Researcher: The target is a Fur family transcriptional regulator from Peptoniphilus, possibly a single domain of it. The surface in question is a stretch of helices and loops rich in serine and arginine, and the binder is a 94-residue helical miniprotein.

Target: MEELLIEHGLRSTKARMEVLDILKSSSVPLSADELILKINREVVSGSSVYRILSELERAGLLKKTLRQNGLRYYTIYDSHEHYIVCSNCGKIVPIAHCPISPYEDGIAQNTGFKVTGHTLELQGICPDCQG

Starting binder: PSVAELERTVERLEPIFARIYNDAIARIEGSDDAAEIFRIANDADDEADAYLRAHFQGVLENGSPEAFALFERLVEFQVTLTFALERKVNRKLA

Modelled complex:
Amino acid sequence: MEELLIEHGLRSTKARMEVLDILKSSSVPLSADELILKINREVVSGSSVYRILSELERAGLLKKTLRQNGLRYYTIYDSHEHYIVCSNCGKIVPIAHCPISPYEDGIAQNTGFKVTGHTLELQGICPDCQG
Amino acid sequence: PSVAELERTVERLEPIFARIYNDAIARIEGSDDAAEIFRIANDADDEADAYLRAHFQGVLENGSPEAFALFERLVEFQVTLTFALERKVNRKLA
């Protein structure tokens, strides 16, 4: 994580590292409130969490998504994690296996590109909302 | 506090934050002393954080999306200082 910060033009700090570590270990995107609940409050103040998230997002380390509940959710930009979101209740479930990765080598060969990433988010209706 | 109260607070604080951070950025740009540069940045953030603690503590714990958006308008000044500082440091290394 320290190398990632430096590569994106930020000095390594304990606070930035802790935010990145929590986001890396999470199986789902986190809101700022959820992150504040997980962070060591003896080391990082709640208001500092918001500033750190904005810094990391602007530096290109995080992806920020506005959900239907009006809250912003954060993931590490290059985490290669994908989610399905219930369009009725907003439930977020991680996709255990990336459906695109098996095809990336072929796409790279056919186009001559080095594939550096992709984005994918599914929408559906969760079992509870199906009735 | 209500979103309307928070909006009035932000309107009052924005020119204060603008002054704090524009002055800090100008002083950082004019300095070649690393210790002075970090002191200027820390002093600006400490002053701003006192206002944020005084007016937004409950927002961080139980605030609506509208209340968070108002808080974030002030945080943007801090982020601007961060990138001015990082630009200054990276320019010296280049």
């Amino acid at each position: 994580m320290e190398e990632l910060l430096i590569e994106h033009g930020l000095r390594s700090t304990k606070a930035r590292m802790e935010v990145l570590d929590i986001l890396k270990s999470s199986s789902v995107p986190l809101s700022a409130d959820e992150l504040i609940l997980k962070i060591n409050r003896e080391v990082v103040s709640g208001s500092s969490v918001y500033r750190i998230l904005s810094e990391l997002e602007r530096a290109g380390l995080l992806k920020k998504t506005l959900r239907q509940n009006g809250l912003r959710y954060y993931t590490i930009y290059d985490s290669h994690e994908h989610y399905i979101v219930c369009s009725n209740c907003g439930k977020i479930v991680p996709i255990a296996h990336c459906p695109i990765s098996p095809y990336e080598d072929g796409i790279a060969q056919n186009t001559g590109f080095k594939v550096t990433g992709h984005t994918l988010e599914l929408q559906g209706i969760c079992p509870d909302c199906q009735g | 506090p209500s979103v309307a109260e928070l909006e009035r607070t932000v309107e009052r604080l924005e020119p204060i934050f603008a002054r704090i951070y524009n002055d800090a950025i100008a002083r950082i740009e004019g300095s070649d002393d690393a210790a002075e540069i970090f002191r200027i940045a820390n002093d600006a953030d400490d002053e701003a954080d006192a206002y944020l603690r005084a007016h937004f503590q409950g927002v961080l714990e139980n605030g609506s999306p509208e209340a968070f958006a108002l808080f974030e308008r002030l945080v943007e000044f801090q982020v601007t200082l961060t990138f001015a500082l990082e630009r200054k440091v990276n320019r010296k290394l280049a």

Modeller: All structures and outcomes here come from a prediction model, and real binding may differ. The starting binder has no reliable placement on the target. Each design is built on the best so far, the incumbent, and compared with it.

Researcher: What does L60I do, in the binder's second helix?

Modeller: It ranks lower. Neither isomer gives the binder a dependable position, so there are no contacts to explain why.

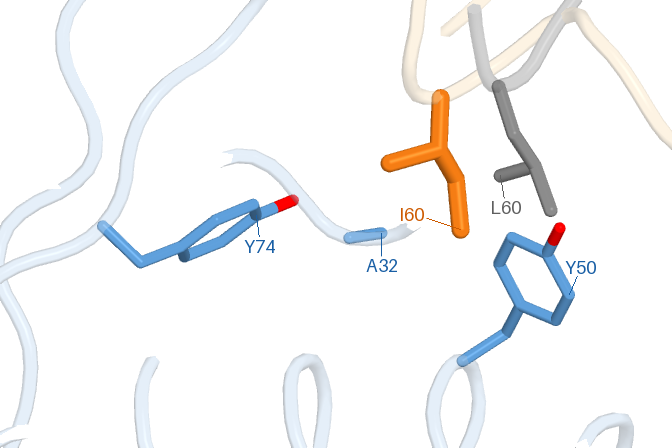
L60I near target A32, Y50 and Y74, with the old binder laid onto the new pose; in close-ups the old side chain is gray, the new one orange and target residues blue. Here and below, any dashes link polar atoms that lie close in one sampled model; a bond that most other predictions lack is treated as absent in the text.

Researcher: And F71Y/V79Q, in the third helix?

Modeller: That scores below the start. Both side chains become more polar, but the placement stays uncertain and the cause is unclear.

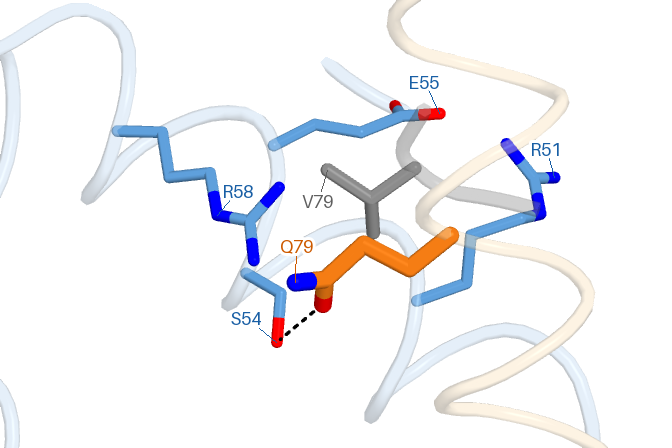
V79Q with target R51, S54, E55 and R58.

Researcher: How about L60V/V79R?

Modeller: Computed binding goes up, making this the incumbent. The binder now has a well-defined position. Its V60 rests against target S47, while its R79 hydrogen-bonds to target S54 and lies along S54, E55 and R58, despite sharing R58's positive charge. Neither mutation can be credited alone.

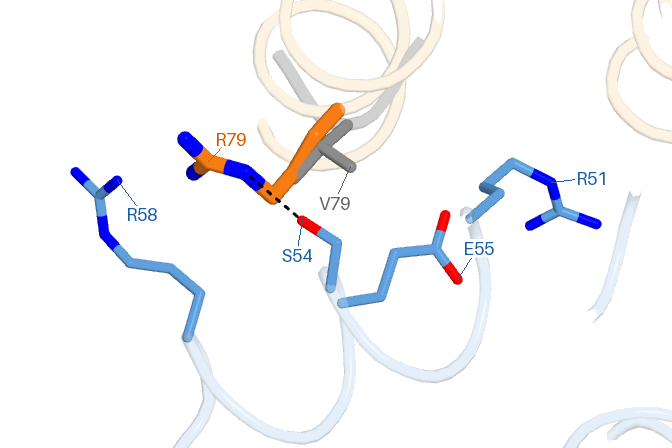
V79R with target R51, S54, E55 and R58.

Researcher: What happens with E76K?

Modeller: It is predicted to destabilize the complex greatly. Binder E76 hydrogen-bonds to target S54, and with lysine the docking becomes unreliable. Reversing the charge probably costs that bond and puts a cation against an arginine-rich face.

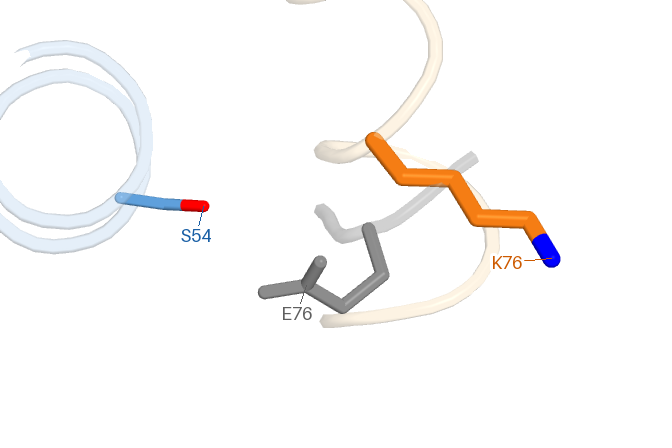
E76K laid onto the earlier design's pose, with target S54.

Researcher: And E72Q/R79W?

Modeller: Predicted binding is weaker, and the placement becomes doubtful. Neutral glutamine cannot keep the salt bridge from binder E72 to target R72, and tryptophan puts a bulky ring where R79 meets target S54, E55 and R58. Either could be responsible.

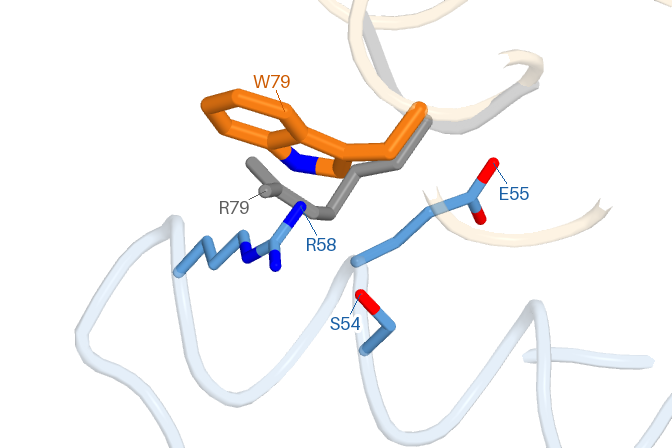
R79W with target S54, E55 and R58.

Researcher: What about R79S alone?

Modeller: It ranks far lower, with no settled binding position. Serine removes the repulsion from target R58, but presumably offers too little surface to replace the packing of binder R79 there.

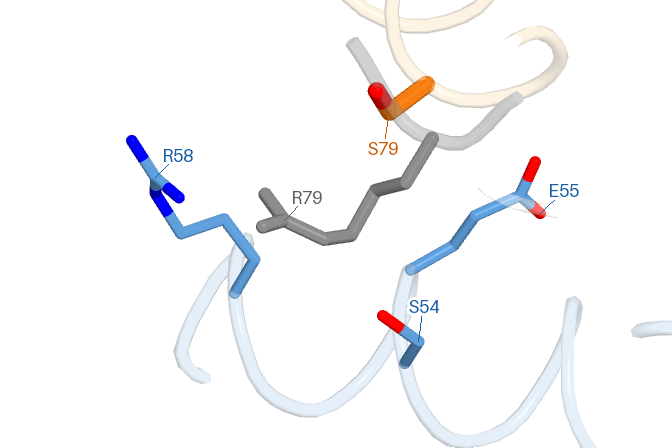
R79S laid onto the earlier design's pose, with target S54, E55 and R58.

Researcher: How does L52F/R79H fare?

Modeller: Computed binding drops sharply. Binder L52 only grazes target S47, whereas R79 has a hydrogen bond and packing to lose. With rings at both sites the model cannot place the binder reliably, and their effects can't be separated.

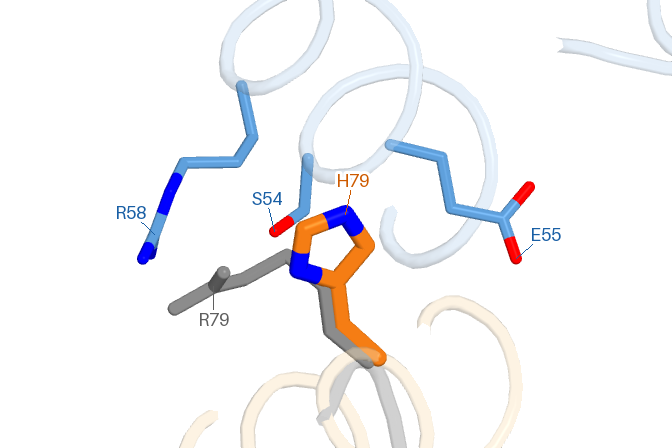
R79H laid onto the earlier design's pose, with target S54, E55 and R58.

Researcher: And L52T/Q57L?

Modeller: This scores far below the incumbent, and the docking is uncertain. Binder Q57 hydrogen-bonds to both the side chain and backbone of target S47, which leucine's side chain cannot do. That is a plausible cause, though threonine at 52 may also disturb the binder's own packing.

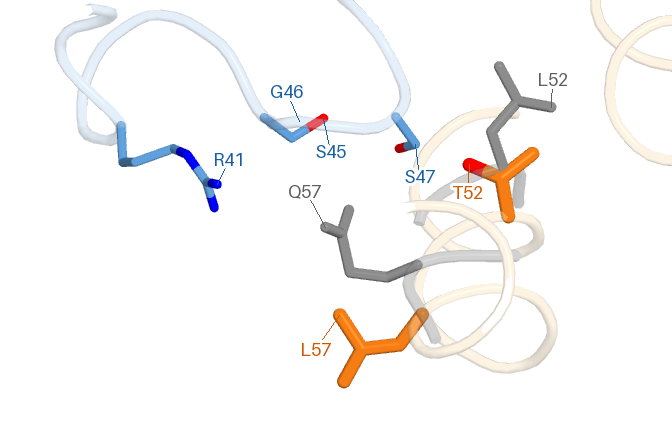
Q57L and L52T laid onto the earlier design's pose, with target R41, S45, G46 and S47.

Researcher: What does A41G do, in the second helix?

Modeller: It is predicted to stabilize the complex greatly, and becomes the incumbent. Binder A41 packs against target R11 and hydrogen-bonds to it through the backbone, while glycine merely brushes it. Elsewhere, binder V75 gains contact with target Y50 and binder V89 with target R11, and binder R79 loses its bond to target S54. Removing the methyl may let the helices seat better, though the local contacts alone don't explain the gain.

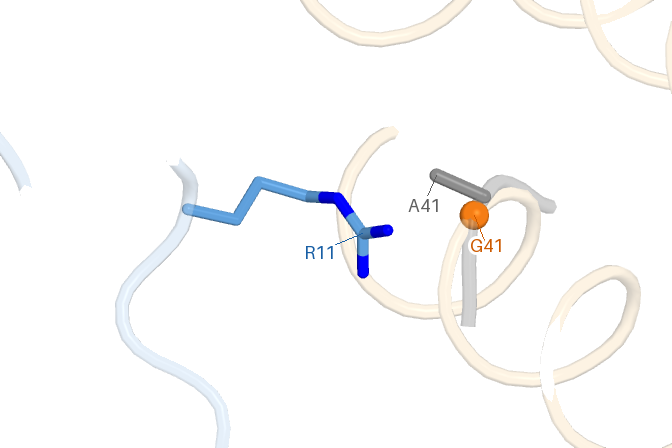
A41G with target R11.

Researcher: What about N42D/R53Y?

Modeller: Predicted binding is much weaker. The binder shifts to a different arrangement, in which D42 lacks the hydrogen bond that N42 makes to target R11, or any lasting target contact. Binder R53 only skims target S45 and S47, and Y53 packs against target S47 and Y50, yet that added contact does not rescue the design.

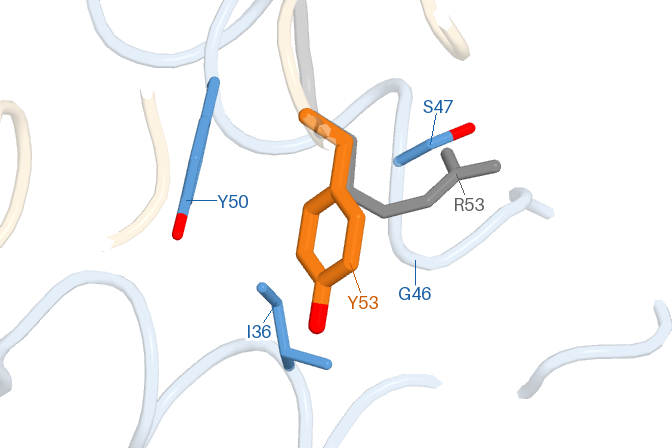
R53Y with target I36, G46, S47 and Y50, the old binder laid onto the new pose.

Researcher: And E72R/R79Q?

Modeller: It ranks far lower, without a trustworthy placement. Arginine at binder position 72 would face target R72, turning a salt bridge into likely repulsion. Glutamine also replaces the R79 packing on target S54, E55 and R58, so the blame may be shared.

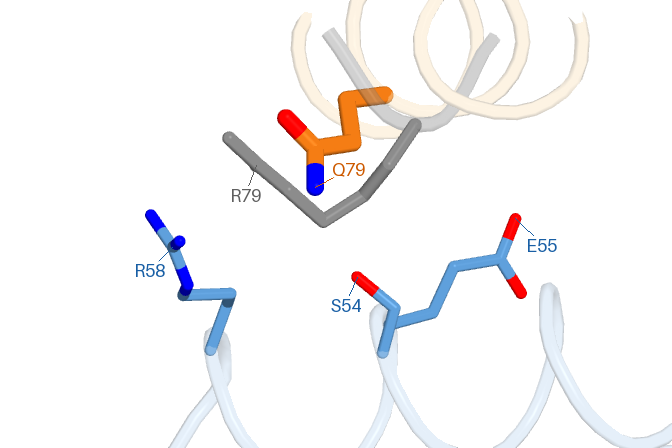
R79Q laid onto the earlier design's pose, with target S54, E55 and R58.

Researcher: How does D49W/R53S come out?

Modeller: Computed binding falls steeply, and the binder's position is unresolved. Binder D49 hydrogen-bonds to target S48 and forms a salt bridge with target R51, roles that a large neutral ring suits poorly. Serine at 53 may contribute too, although R53 has only glancing contacts.

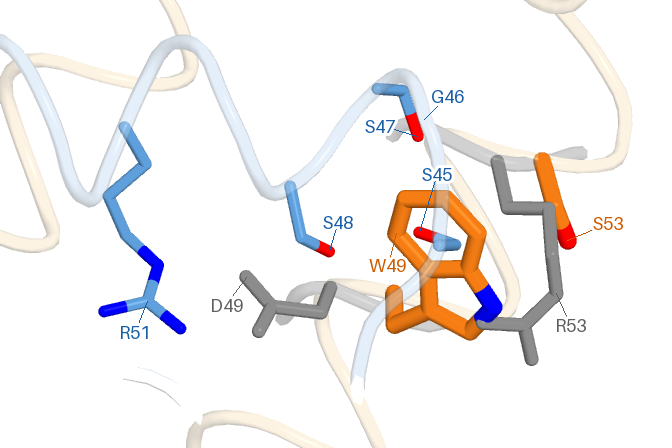
D49W and R53S laid onto the earlier design's pose, with target S45, G46, S47, S48 and R51.

Researcher: What does T80D do, in the third helix?

Modeller: It ranks about level, so the incumbent stays. Binder T80 has no persistent contact, and aspartate adds a salt bridge to target R58. Binder R79 regains its bond to target S54 and binder T82 meets target E55, but binder E76 loses its bond to S54. The gains and the loss may cancel.

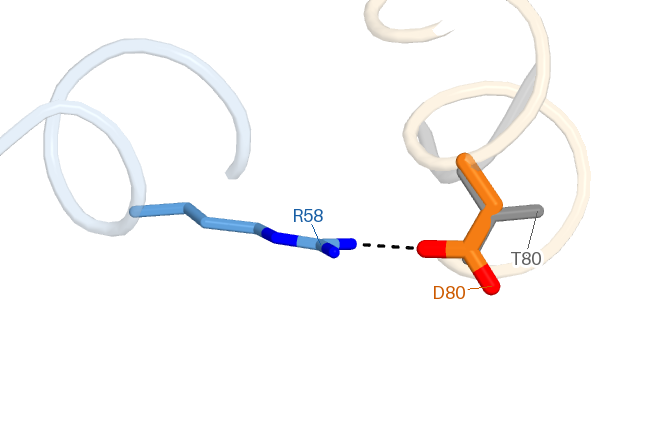
T80D with target R58.

Researcher: And R53Y by itself?

Modeller: It scores far below the incumbent, with no reliable docking. The light contacts of binder R53 with target S45 and S47 don't explain so large a loss. It does show that the tyrosine can lower predicted binding without N42D.

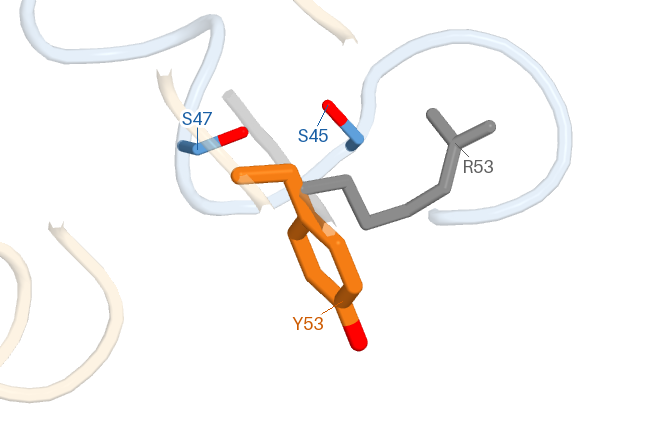
R53Y with target S45 and S47.

Researcher: What about F38Y/R79V?

Modeller: Predicted binding is stronger, and both mutations are kept. Binder Y38 packs against target R11, as phenylalanine does. Valine, the starting residue at 79, sits against target R51, E55 and R58, while binder V75 loses contact with target Y50. Valine may help by keeping the packing without a positive charge beside R58, but the tyrosine's share is unknown.

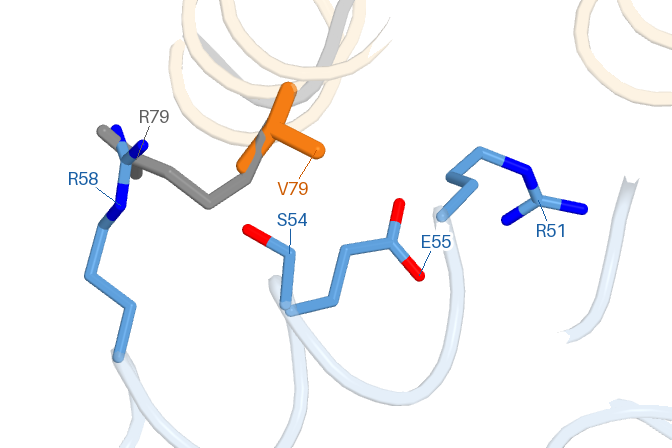
R79V with target R51, S54, E55 and R58.

Researcher: And D49L/E72R?

Modeller: The pair is predicted to destabilize the complex severely, leaving its arrangement uncertain. Leucine gives up the bonds from binder D49 to target S48 and R51, and arginine reverses the charge facing target R72. Both changes probably work against a positive surface.

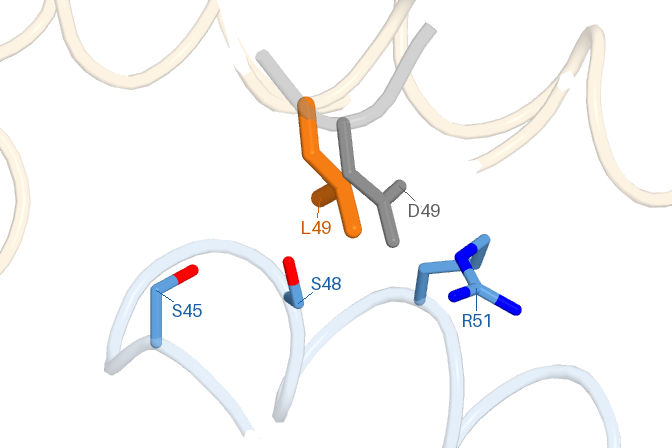
D49L laid onto the earlier design's pose, with target S45, S48 and R51.

Researcher: Which design is best overall?

Modeller: The one carrying F38Y/A41G/L60V, with valine back at 79. It ranks far higher than the start, and its interface is predicted with confidence.

Final binder: PSVAELERTVERLEPIFARIYNDAIARIEGSDDAAEIYRIGNDADDEADAYLRAHFQGVVENGSPEAFALFERLVEFQVTLTFALERKVNRKLA

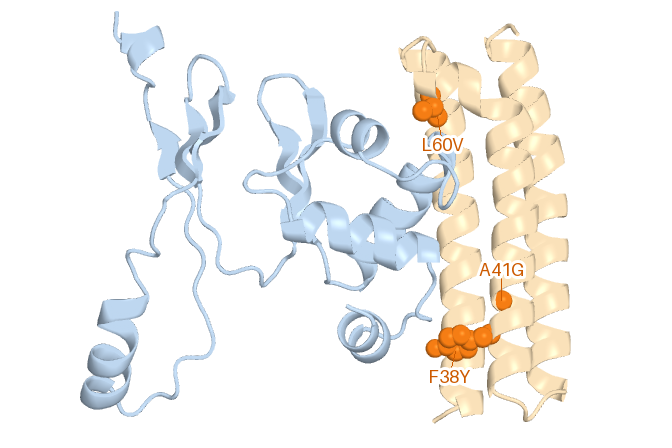
The final complex, with the target pale blue, the binder pale orange and side chains that differ from the start as orange spheres.

Researcher: So what does this target want from a binder?

Modeller: The predictions favor acidic side chains facing its arginines. Binder D45 pairs with target R11, D49 with R51, E72 with R72, E76 with R58, and E86 with R11 and R16. Neutral polar groups supply hydrogen bonds, from binder N42 to target R11, Q57 to the S47 backbone, T82 to E55 and N90 to the G9 backbone.

They also favor hydrophobic packing between these links. Binder V60, F68 and F71 gather around target S47 and Y50, while V75, V79 and F83 cover the helix from target R51 to A59. Around target R11, the binder has Y38, V89 and a glycine at 41. Several of these positions are never varied, so their roles rest on the modelled structure alone.

The predictions argue against lysine at binder position 76, serine at 79 and tyrosine at 53, each costly alone. Paired mutations also caution against losing the acids at 49 and 72 or the amide at 57. An extra salt bridge, as at 80, need not improve predicted binding.